Shaping a nanobody against a Chloroflexota SCP domain

The target is an SCP domain-containing protein from a Chloroflexota bacterium, possibly just one domain of it. The binding site spans helices, strands and loops and is rich in tryptophan and histidine.

Target sequence: MPAAPPPPDVANWPREVWRLINEVRARHGLPPLAYNETLAQVAQAHATDCLQRGWGSHVGSDGSNVRERMMRAGYDPVRWSECWAHTQSPQMAMEMWMNEAPPNDPHRRTILSTHLTEVGVGVVKPDWGYYFFADFGQPRDGP

Starting nanobody: QVQLVESGGGLVQPGRSLRLSCAASGYTLSGNVMAWYRQAPGKQRELVASIYLNSFPMYADSVKGRFTISRDNGKNTVYLQMNSLKPEDTAVYYCNVQQHDYWGQGTQVTVSS

Folding the sequences together gives this model.
């Protein structure tokens, strides 16, 4: 199923989420994540799937997890993760992920990973707010 | 083990009220987005309300002004006050921790004369 593009008025939001992730990483002494267009396409397609079914989840309508979706798109990760939020802005999505408290902080740990090296972001507009999906990978044949 | 348990559903006449509760165990709700979804037979699941922290609730247009979401972090519980119920509100209502995909088993609300 083809992915819907991000809404035109927020077309820059996938890259804004990437920038905010890297700001947080810099404050924690971590190297920046590279933006990966395949991961962005995976995230956008999954966001579109969630939009069409009417609710968001890490699990696709076909039962897929993020690794399976990456593999289908030709991205072969040795490590993988996903953050998602239904909220009004990139900054609010970042707050929601970073305000998780240990030990129940898997999205915070994803953003602060010492192993993941790449990210791509998808954004869609349901009836209210936006779905944000950030897909993170360490590719098998990376640098 | 994380569990979310909804309660407070039932059969009521149109115009009446119900209060749903969602109690969490094995997980501390503070700092997370809590949401209520509903699904009627033959329809897609839809977001009804969500709340971030103890402020900034968001509501579906179909329930705005009638439903109120709130949370009590001391009781690790989220509530949905449903006033002026209509037959169109008939559904199974689910509690959800948005980012972590934790879902309750659901509670049935039936609004019928």

Structures and binding effects here are computed, so treat them as plausible estimates rather than measurements. Numbering runs sequentially along each chain, not by an antibody scheme. Mutations are always in the nanobody, and each variant is compared with the parent sequence, the best design so far.

1. What happens with glutamate in place of Tyr59, histidine in place of Gln98 and glutamate in place of Asp101? Tyr59 grazes target Trp128, Gln98 hydrogen-bonds to target Trp84 and His86, and Asp101 to target Ser57 and His58. Predicted affinity decreases. No reliable pose emerges, so the cause stays open, though two well-connected residues change at once.

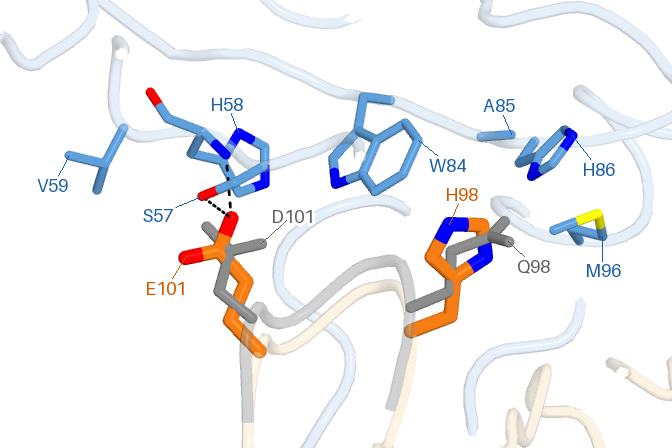
Glutamate at 101 and histidine at 98 near target Ser57, His58, Trp84 and His86, with old side chains gray, new ones orange and target residues blue. The close-ups each come from a single predicted structure, whose polar contacts are dashed; some don't hold up in repeat predictions, and the text doesn't count them.

2. How does glutamine in place of Gly31 fare, with alanine in place of Ser50 and leucine in place of Asp101? Gly31 brushes target Met96 and Asn99, Ser50 brushes target Trp128, and Asp101 holds target Ser57 and His58. The variant is predicted to diminish binding. Its placement is uncertain, but leucine cannot supply aspartate's side-chain hydrogen bonds.

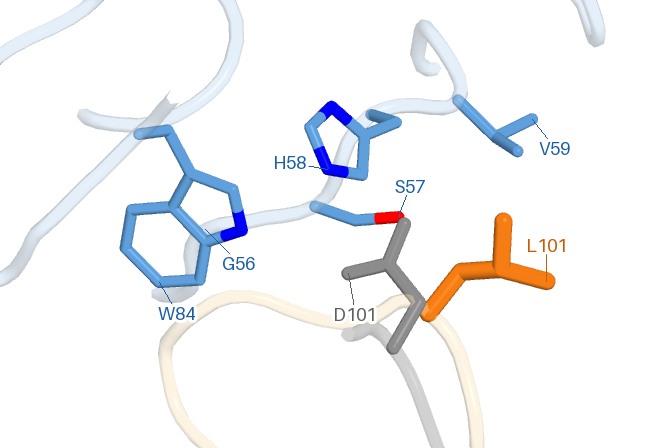
Leucine at 101 near target Ser57 and His58.

3. What about histidine in place of Asn32, leucine in place of Gln99 and serine in place of Asp101? Asn32 skims target Glu100. Gln99 rests on target Met96 and bonds through its backbone to target His58 and His107, beside Asp101. The mutations are predicted to destabilize the complex. Again the pose is unresolved; losing Asp101 is the common thread so far.

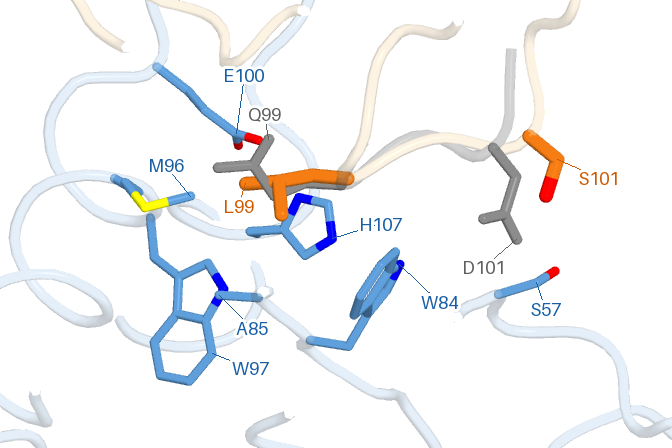
Leucine at 99 and serine at 101 near target Ser57, Trp84 and His107.

4. What follows from phenylalanine in place of Tyr52 and leucine in place of Gln99? Tyr52 lies against target Met92 and Met96 and hydrogen-bonds to target Asn99, while Gln99 meets target His58, Met96 and His107. Predicted affinity increases, and this becomes the parent sequence. Phe52 trades the hydrogen bond for packing on target Glu95 and Asn99. Leu99 keeps the backbone bonds and rests on target Trp84 and Ala85. Added nonpolar contact may help, through either mutation.

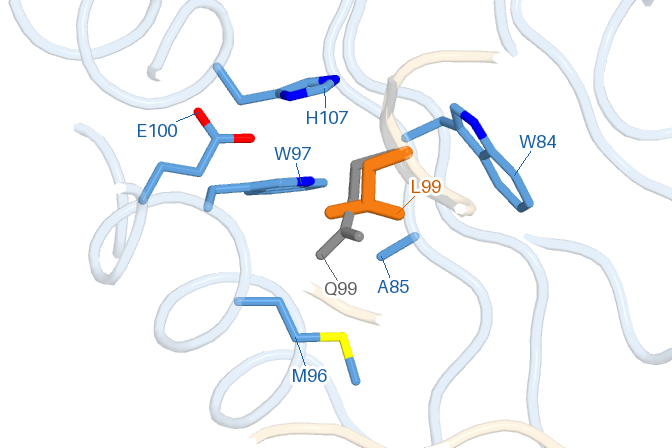
Leucine at 99 among target Trp84, Ala85, Met96 and His107.

5. What is the effect of threonine in place of Val33 and glycine in place of Leu99? Val33 touches target Met96, and Leu99 touches target Trp84 and Ala85. The pair is predicted to diminish binding. Thr33 keeps its contact, while Gly99 bonds to target Trp84 and His107 but no longer His58. Leucine's packing and binder Gln98's bond to Trp84 also disappear, losses that may outweigh the gains here.

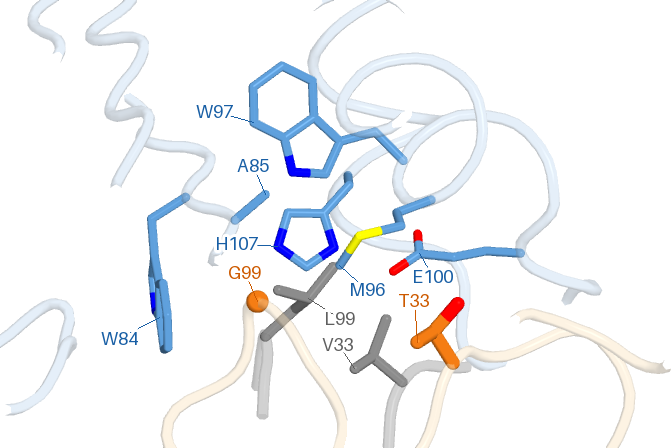
Glycine at 99 and threonine at 33 near target Trp84, Met96 and His107.

6. What comes of arginine in place of His100 and leucine in place of Asp101? His100 hydrogen-bonds to target Glu100 and lies on target Pro106 and His107; Asp101 engages target Ser57 and His58. Predicted affinity decreases sharply. There is no dependable pose, perhaps because neighboring polar anchors in CDR3 go together.

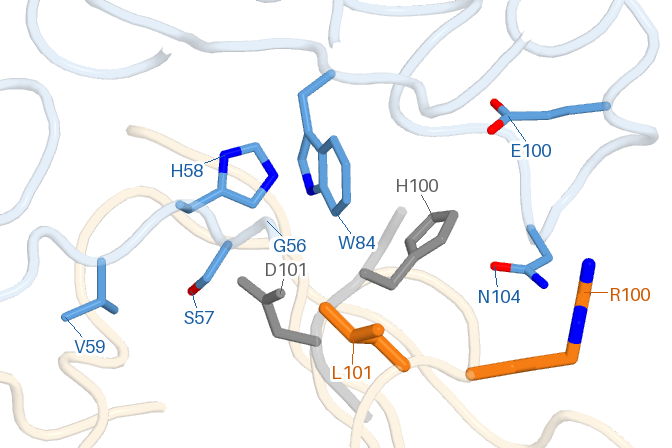
Leucine at 101 and arginine at 100 near target Ser57, His58 and Glu100.

7. How about alanine in place of Pro57, leucine in place of Met58 and glycine in place of Leu99? Pro57 has no lasting contact, Met58 leans on target Trp128, and Leu99 on target Trp84 and Ala85. This variant is predicted to stabilize the complex and is carried forward. Leu58 reaches target Met92 as well as Trp128, and Gly99's backbone now bonds to target His58, Trp84 and His107 together. CDR1 gains bonds to target Ala101 and Asn104. Set beside variant 5, this suggests that glycine's value depends on its surroundings.

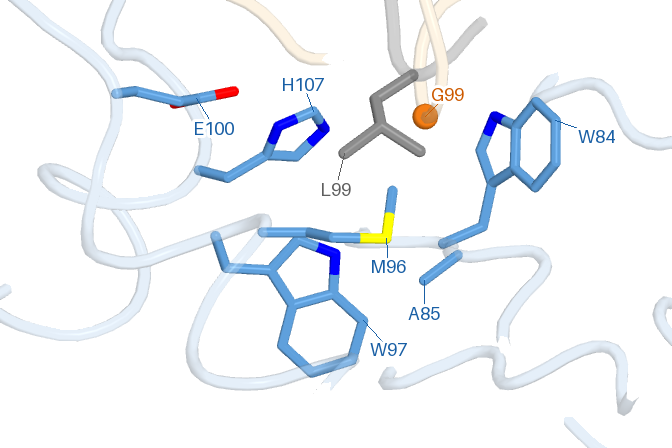
Glycine at 99 near target Trp84, Ala85 and His107.

8. What results from histidine in place of Asn32, phenylalanine in place of Leu58 and asparagine in place of Gln98? Asn32 hydrogen-bonds to target Glu100, Leu58 bridges target Met92 and Trp128, and Gln98 covers target Trp84, His86 and Met96. Predicted affinity decreases. His32 makes only glancing contact, Phe58 loses Met92, and the shorter Asn98 bonds to His86 but leaves Trp84. Thinner packing may be responsible.

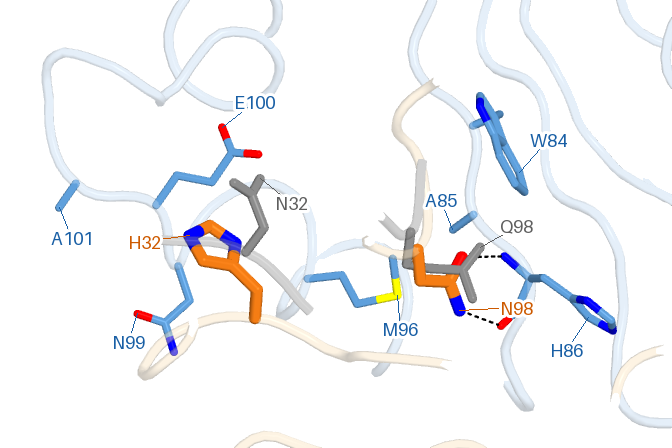
Asparagine at 98 and histidine at 32 near target Trp84, His86 and Glu100.

9. What happens with serine in place of Asn32, threonine in place of Val33 and serine in place of Leu53? These residues respectively bond to target Glu100, rest on target Met96 and graze target Asn99. The variant is predicted to boost binding greatly and becomes the parent sequence. Ser32 loses its contact and the other two keep theirs, so the contacts do not explain the gain. Threonine at 33 also appears in variant 5, and cannot be credited alone.

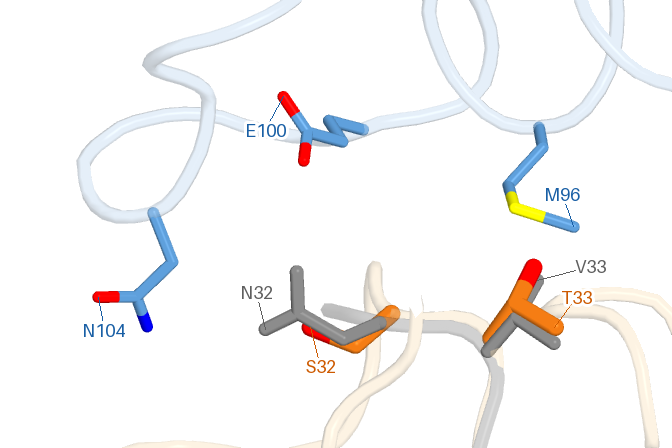
Threonine at 33 and serine at 32 near target Met96 and Glu100.

10. How does asparagine in place of Ser53 fare, with tyrosine in place of Phe56 and serine in place of Asp101? Ser53 brushes target Asn99, Phe56 brushes target Met92, and Asp101 grips target Ser57 and His58. Predicted affinity decreases steeply. Asn53 changes little and Tyr56 loses contact. Ser101 bonds to Ser57 but misses His58, suggesting that it is too small to serve both.

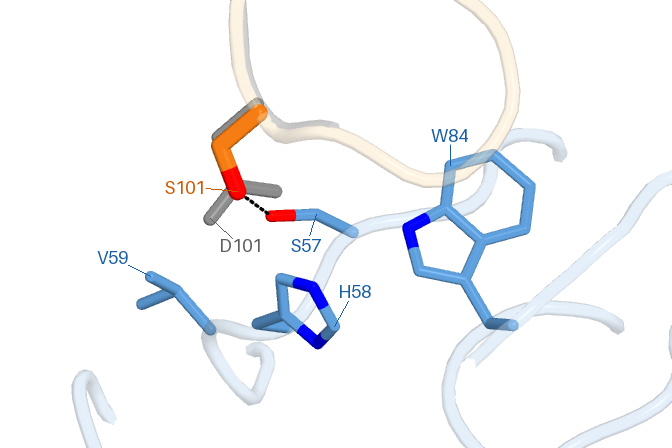
Serine at 101 near target Ser57 and His58.

11. What about alanine in place of Thr28, arginine in place of Gly31 and glycine in place of Leu58? Thr28's backbone bonds to target Asn104, Gly31 skims target Asn99, Glu100 and Ala101, and Leu58 rests on target Gln88, Met92 and Trp128. Predicted affinity is essentially unchanged, and the parent sequence stays. The nanobody shifts, with Arg31 bonding to target Asn99 and binder Tyr27 to target Glu100. These gains may offset lost packing at 58 and lost framework bonds.

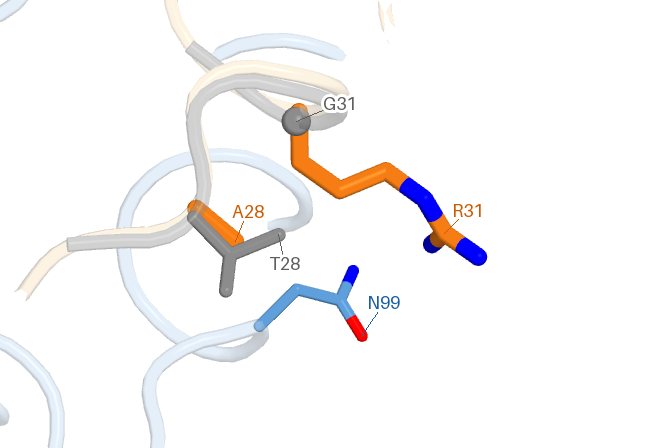
Arginine at 31 and alanine at 28 with target Asn99, the old binder laid onto the new pose.

12. What follows from tryptophan in place of Tyr27, glycine in place of Ser53 and phenylalanine in place of Tyr59? Tyr27 lies on target Asn104, Ser53 grazes target Asn99, and Tyr59's backbone bonds to target Trp128. The mutations are predicted to destabilize the complex severely. Trp27 adds target Pro106, Phe59 keeps its bond, and Gly53 loses only a faint contact, leaving the drop unexplained.

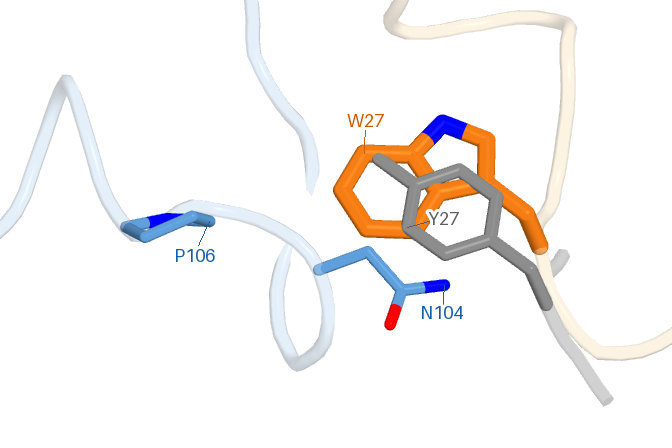
Tryptophan at 27 beside target Asn104 and Pro106.

13. What is the effect of asparagine in place of Thr28, aspartate in place of Gly99 and serine in place of Asp101? Thr28 bonds to target Asn104, Gly99 to target His58, Trp84 and His107, and Asp101 to target Ser57 and His58. The variant is predicted to diminish binding greatly. No trustworthy pose forms; burying a charge at 99 while weakening the anchor at 101 could be costly.

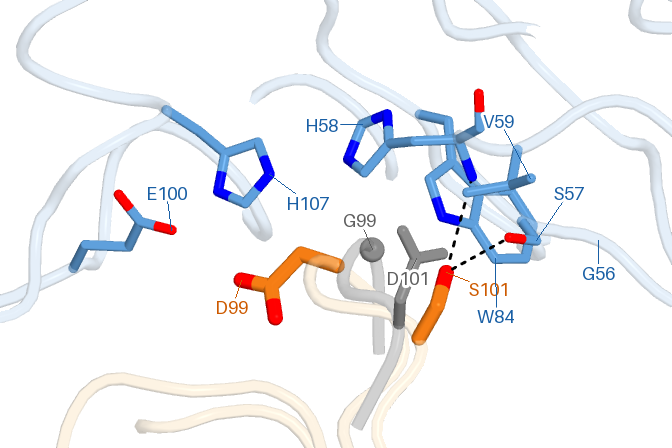
Aspartate at 99 and serine at 101 near target Ser57, His58, Trp84 and His107.

14. What comes of valine in place of Phe52, methionine in place of Tyr59 and leucine in place of Asn96? Phe52 covers target Met92 and Met96, Tyr59 bonds to target Trp128, and Asn96 skims target Trp84. Predicted affinity decreases heavily. Leu96 settles against Trp84, but Met59 loses the backbone bond and Val52 leaves both methionines. Valine is probably too short to replace the ring.

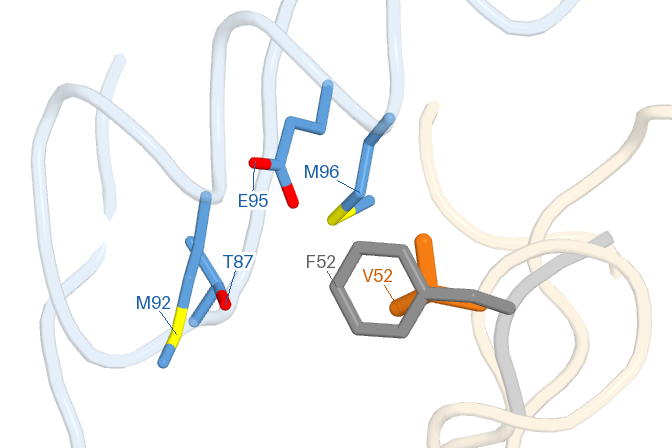
Valine at 52 near target Met92 and Met96.

15. How about leucine in place of Tyr27, leucine in place of Phe56 and tyrosine in place of Gly99? Tyr27 rests on target Asn104, Phe56 grazes target Met92, and Gly99 bonds to target His58, Trp84 and His107. This combination is predicted to destabilize the complex strongly. Leu27 hardly reaches Asn104, and Tyr99 keeps only the His58 bond. Its ring lies on target Pro106 and His107, apparently crowding binder His100 away from His107.

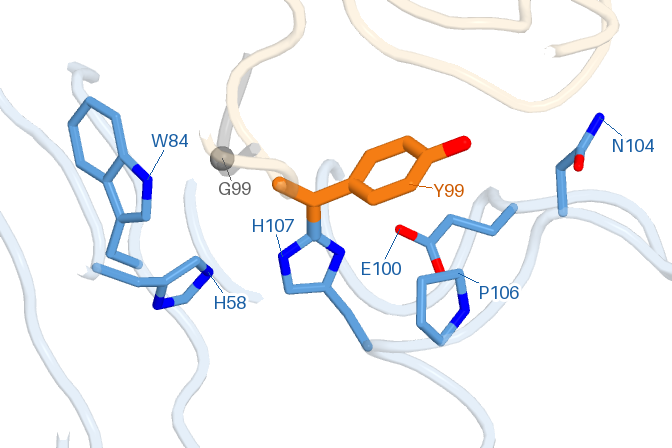
Tyrosine at 99 among target His58, Trp84, Pro106 and His107.

16. What results from leucine in place of Thr28, glutamine in place of Gly99 and glutamate in place of Asp101? Thr28 bonds to target Asn104, while Gly99 and Asp101 together bond to target Ser57, His58, Trp84 and His107. Predicted affinity decreases substantially. Leu28 keeps its backbone bond. Gln99 gains a bond to target Met96 but loses His58 and Trp84, and Glu101 packs without hydrogen-bonding. At 101, length seems to matter even when charge is preserved.

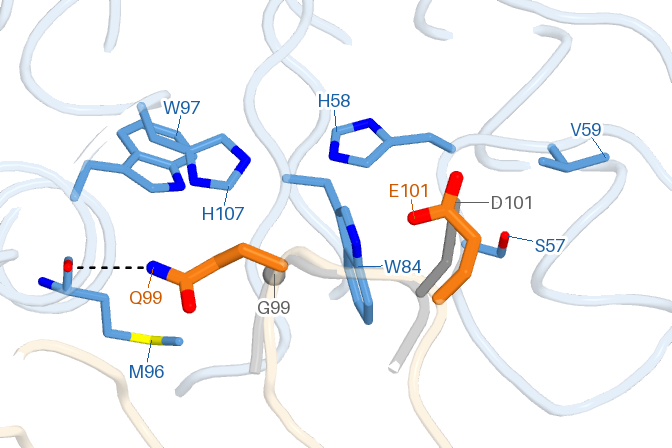
Glutamine at 99 and glutamate at 101 near target Ser57, His58, Trp84 and Met96.

17. What happens with tyrosine in place of Phe52 and methionine in place of Leu58, both starting residues? Phe52 lies on target Met92 and Met96, and Leu58 on target Gln88, Met92 and Trp128. The pair is predicted to diminish binding sharply. Met58 keeps the same partners, while Tyr52 bonds to target Thr87 and leaves Met96. The hydroxyl may draw the ring off the methionine patch here, though neither mutation is tested alone.

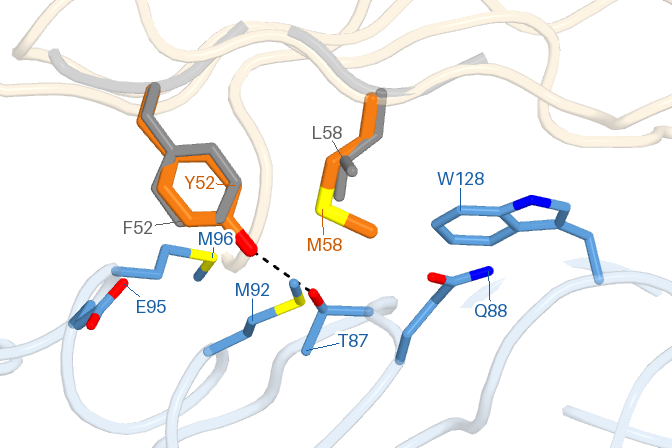
Tyrosine at 52 and methionine at 58 near target Thr87, Met92, Met96 and Trp128.

The best design is variant 9, with a confidently modelled interface and far higher predicted affinity than the start. It carries the mutations to Ser32, Thr33, Phe52, Ser53, Ala57, Leu58 and Gly99.

Final nanobody: QVQLVESGGGLVQPGRSLRLSCAASGYTLSGSTMAWYRQAPGKQRELVASIFSNSFALYADSVKGRFTISRDNGKNTVYLQMNSLKPEDTAVYYCNVQGHDYWGQGTQVTVSS

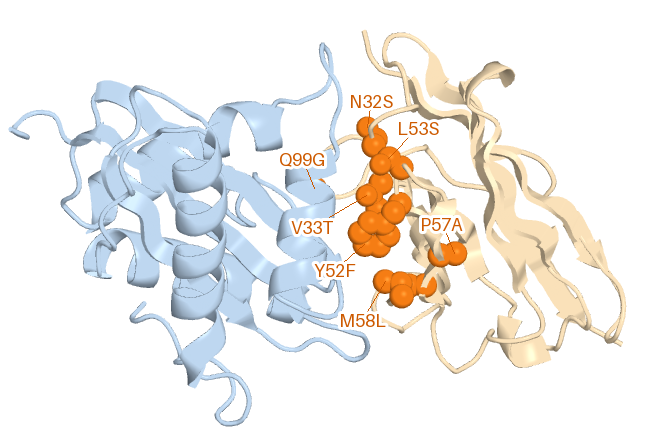
The final complex, target pale blue and binder pale orange, with side chains that differ from the start as orange spheres.

What does this target want? Because mutations come in groups, the preferences are inferences. The predictions favor a CDR3 with aspartate at 101 bonding to target Ser57 and His58, histidine at 100 against target Pro106 and His107, and glutamine at 98 on target Met96. Glycine at 99 suits the final setting, where its backbone bonds to three target residues.

In CDR2, they favor nonpolar side chains: phenylalanine at 52 over target Met92 and Met96, and leucine at 58 reaching target Met92 and Trp128. Small polar residues at 32, 33 and 53 do well as a set. Binder Tyr27 meets target Asn104, and the unmutated framework contributes Tyr37 and Leu47 at target His86, and Arg45 and Trp103 at target Trp55.

The predictions argue against replacing Asp101, even with glutamate, against aromatic or charged residues at 99, and against shrinking the ring at 52 or restoring its hydroxyl.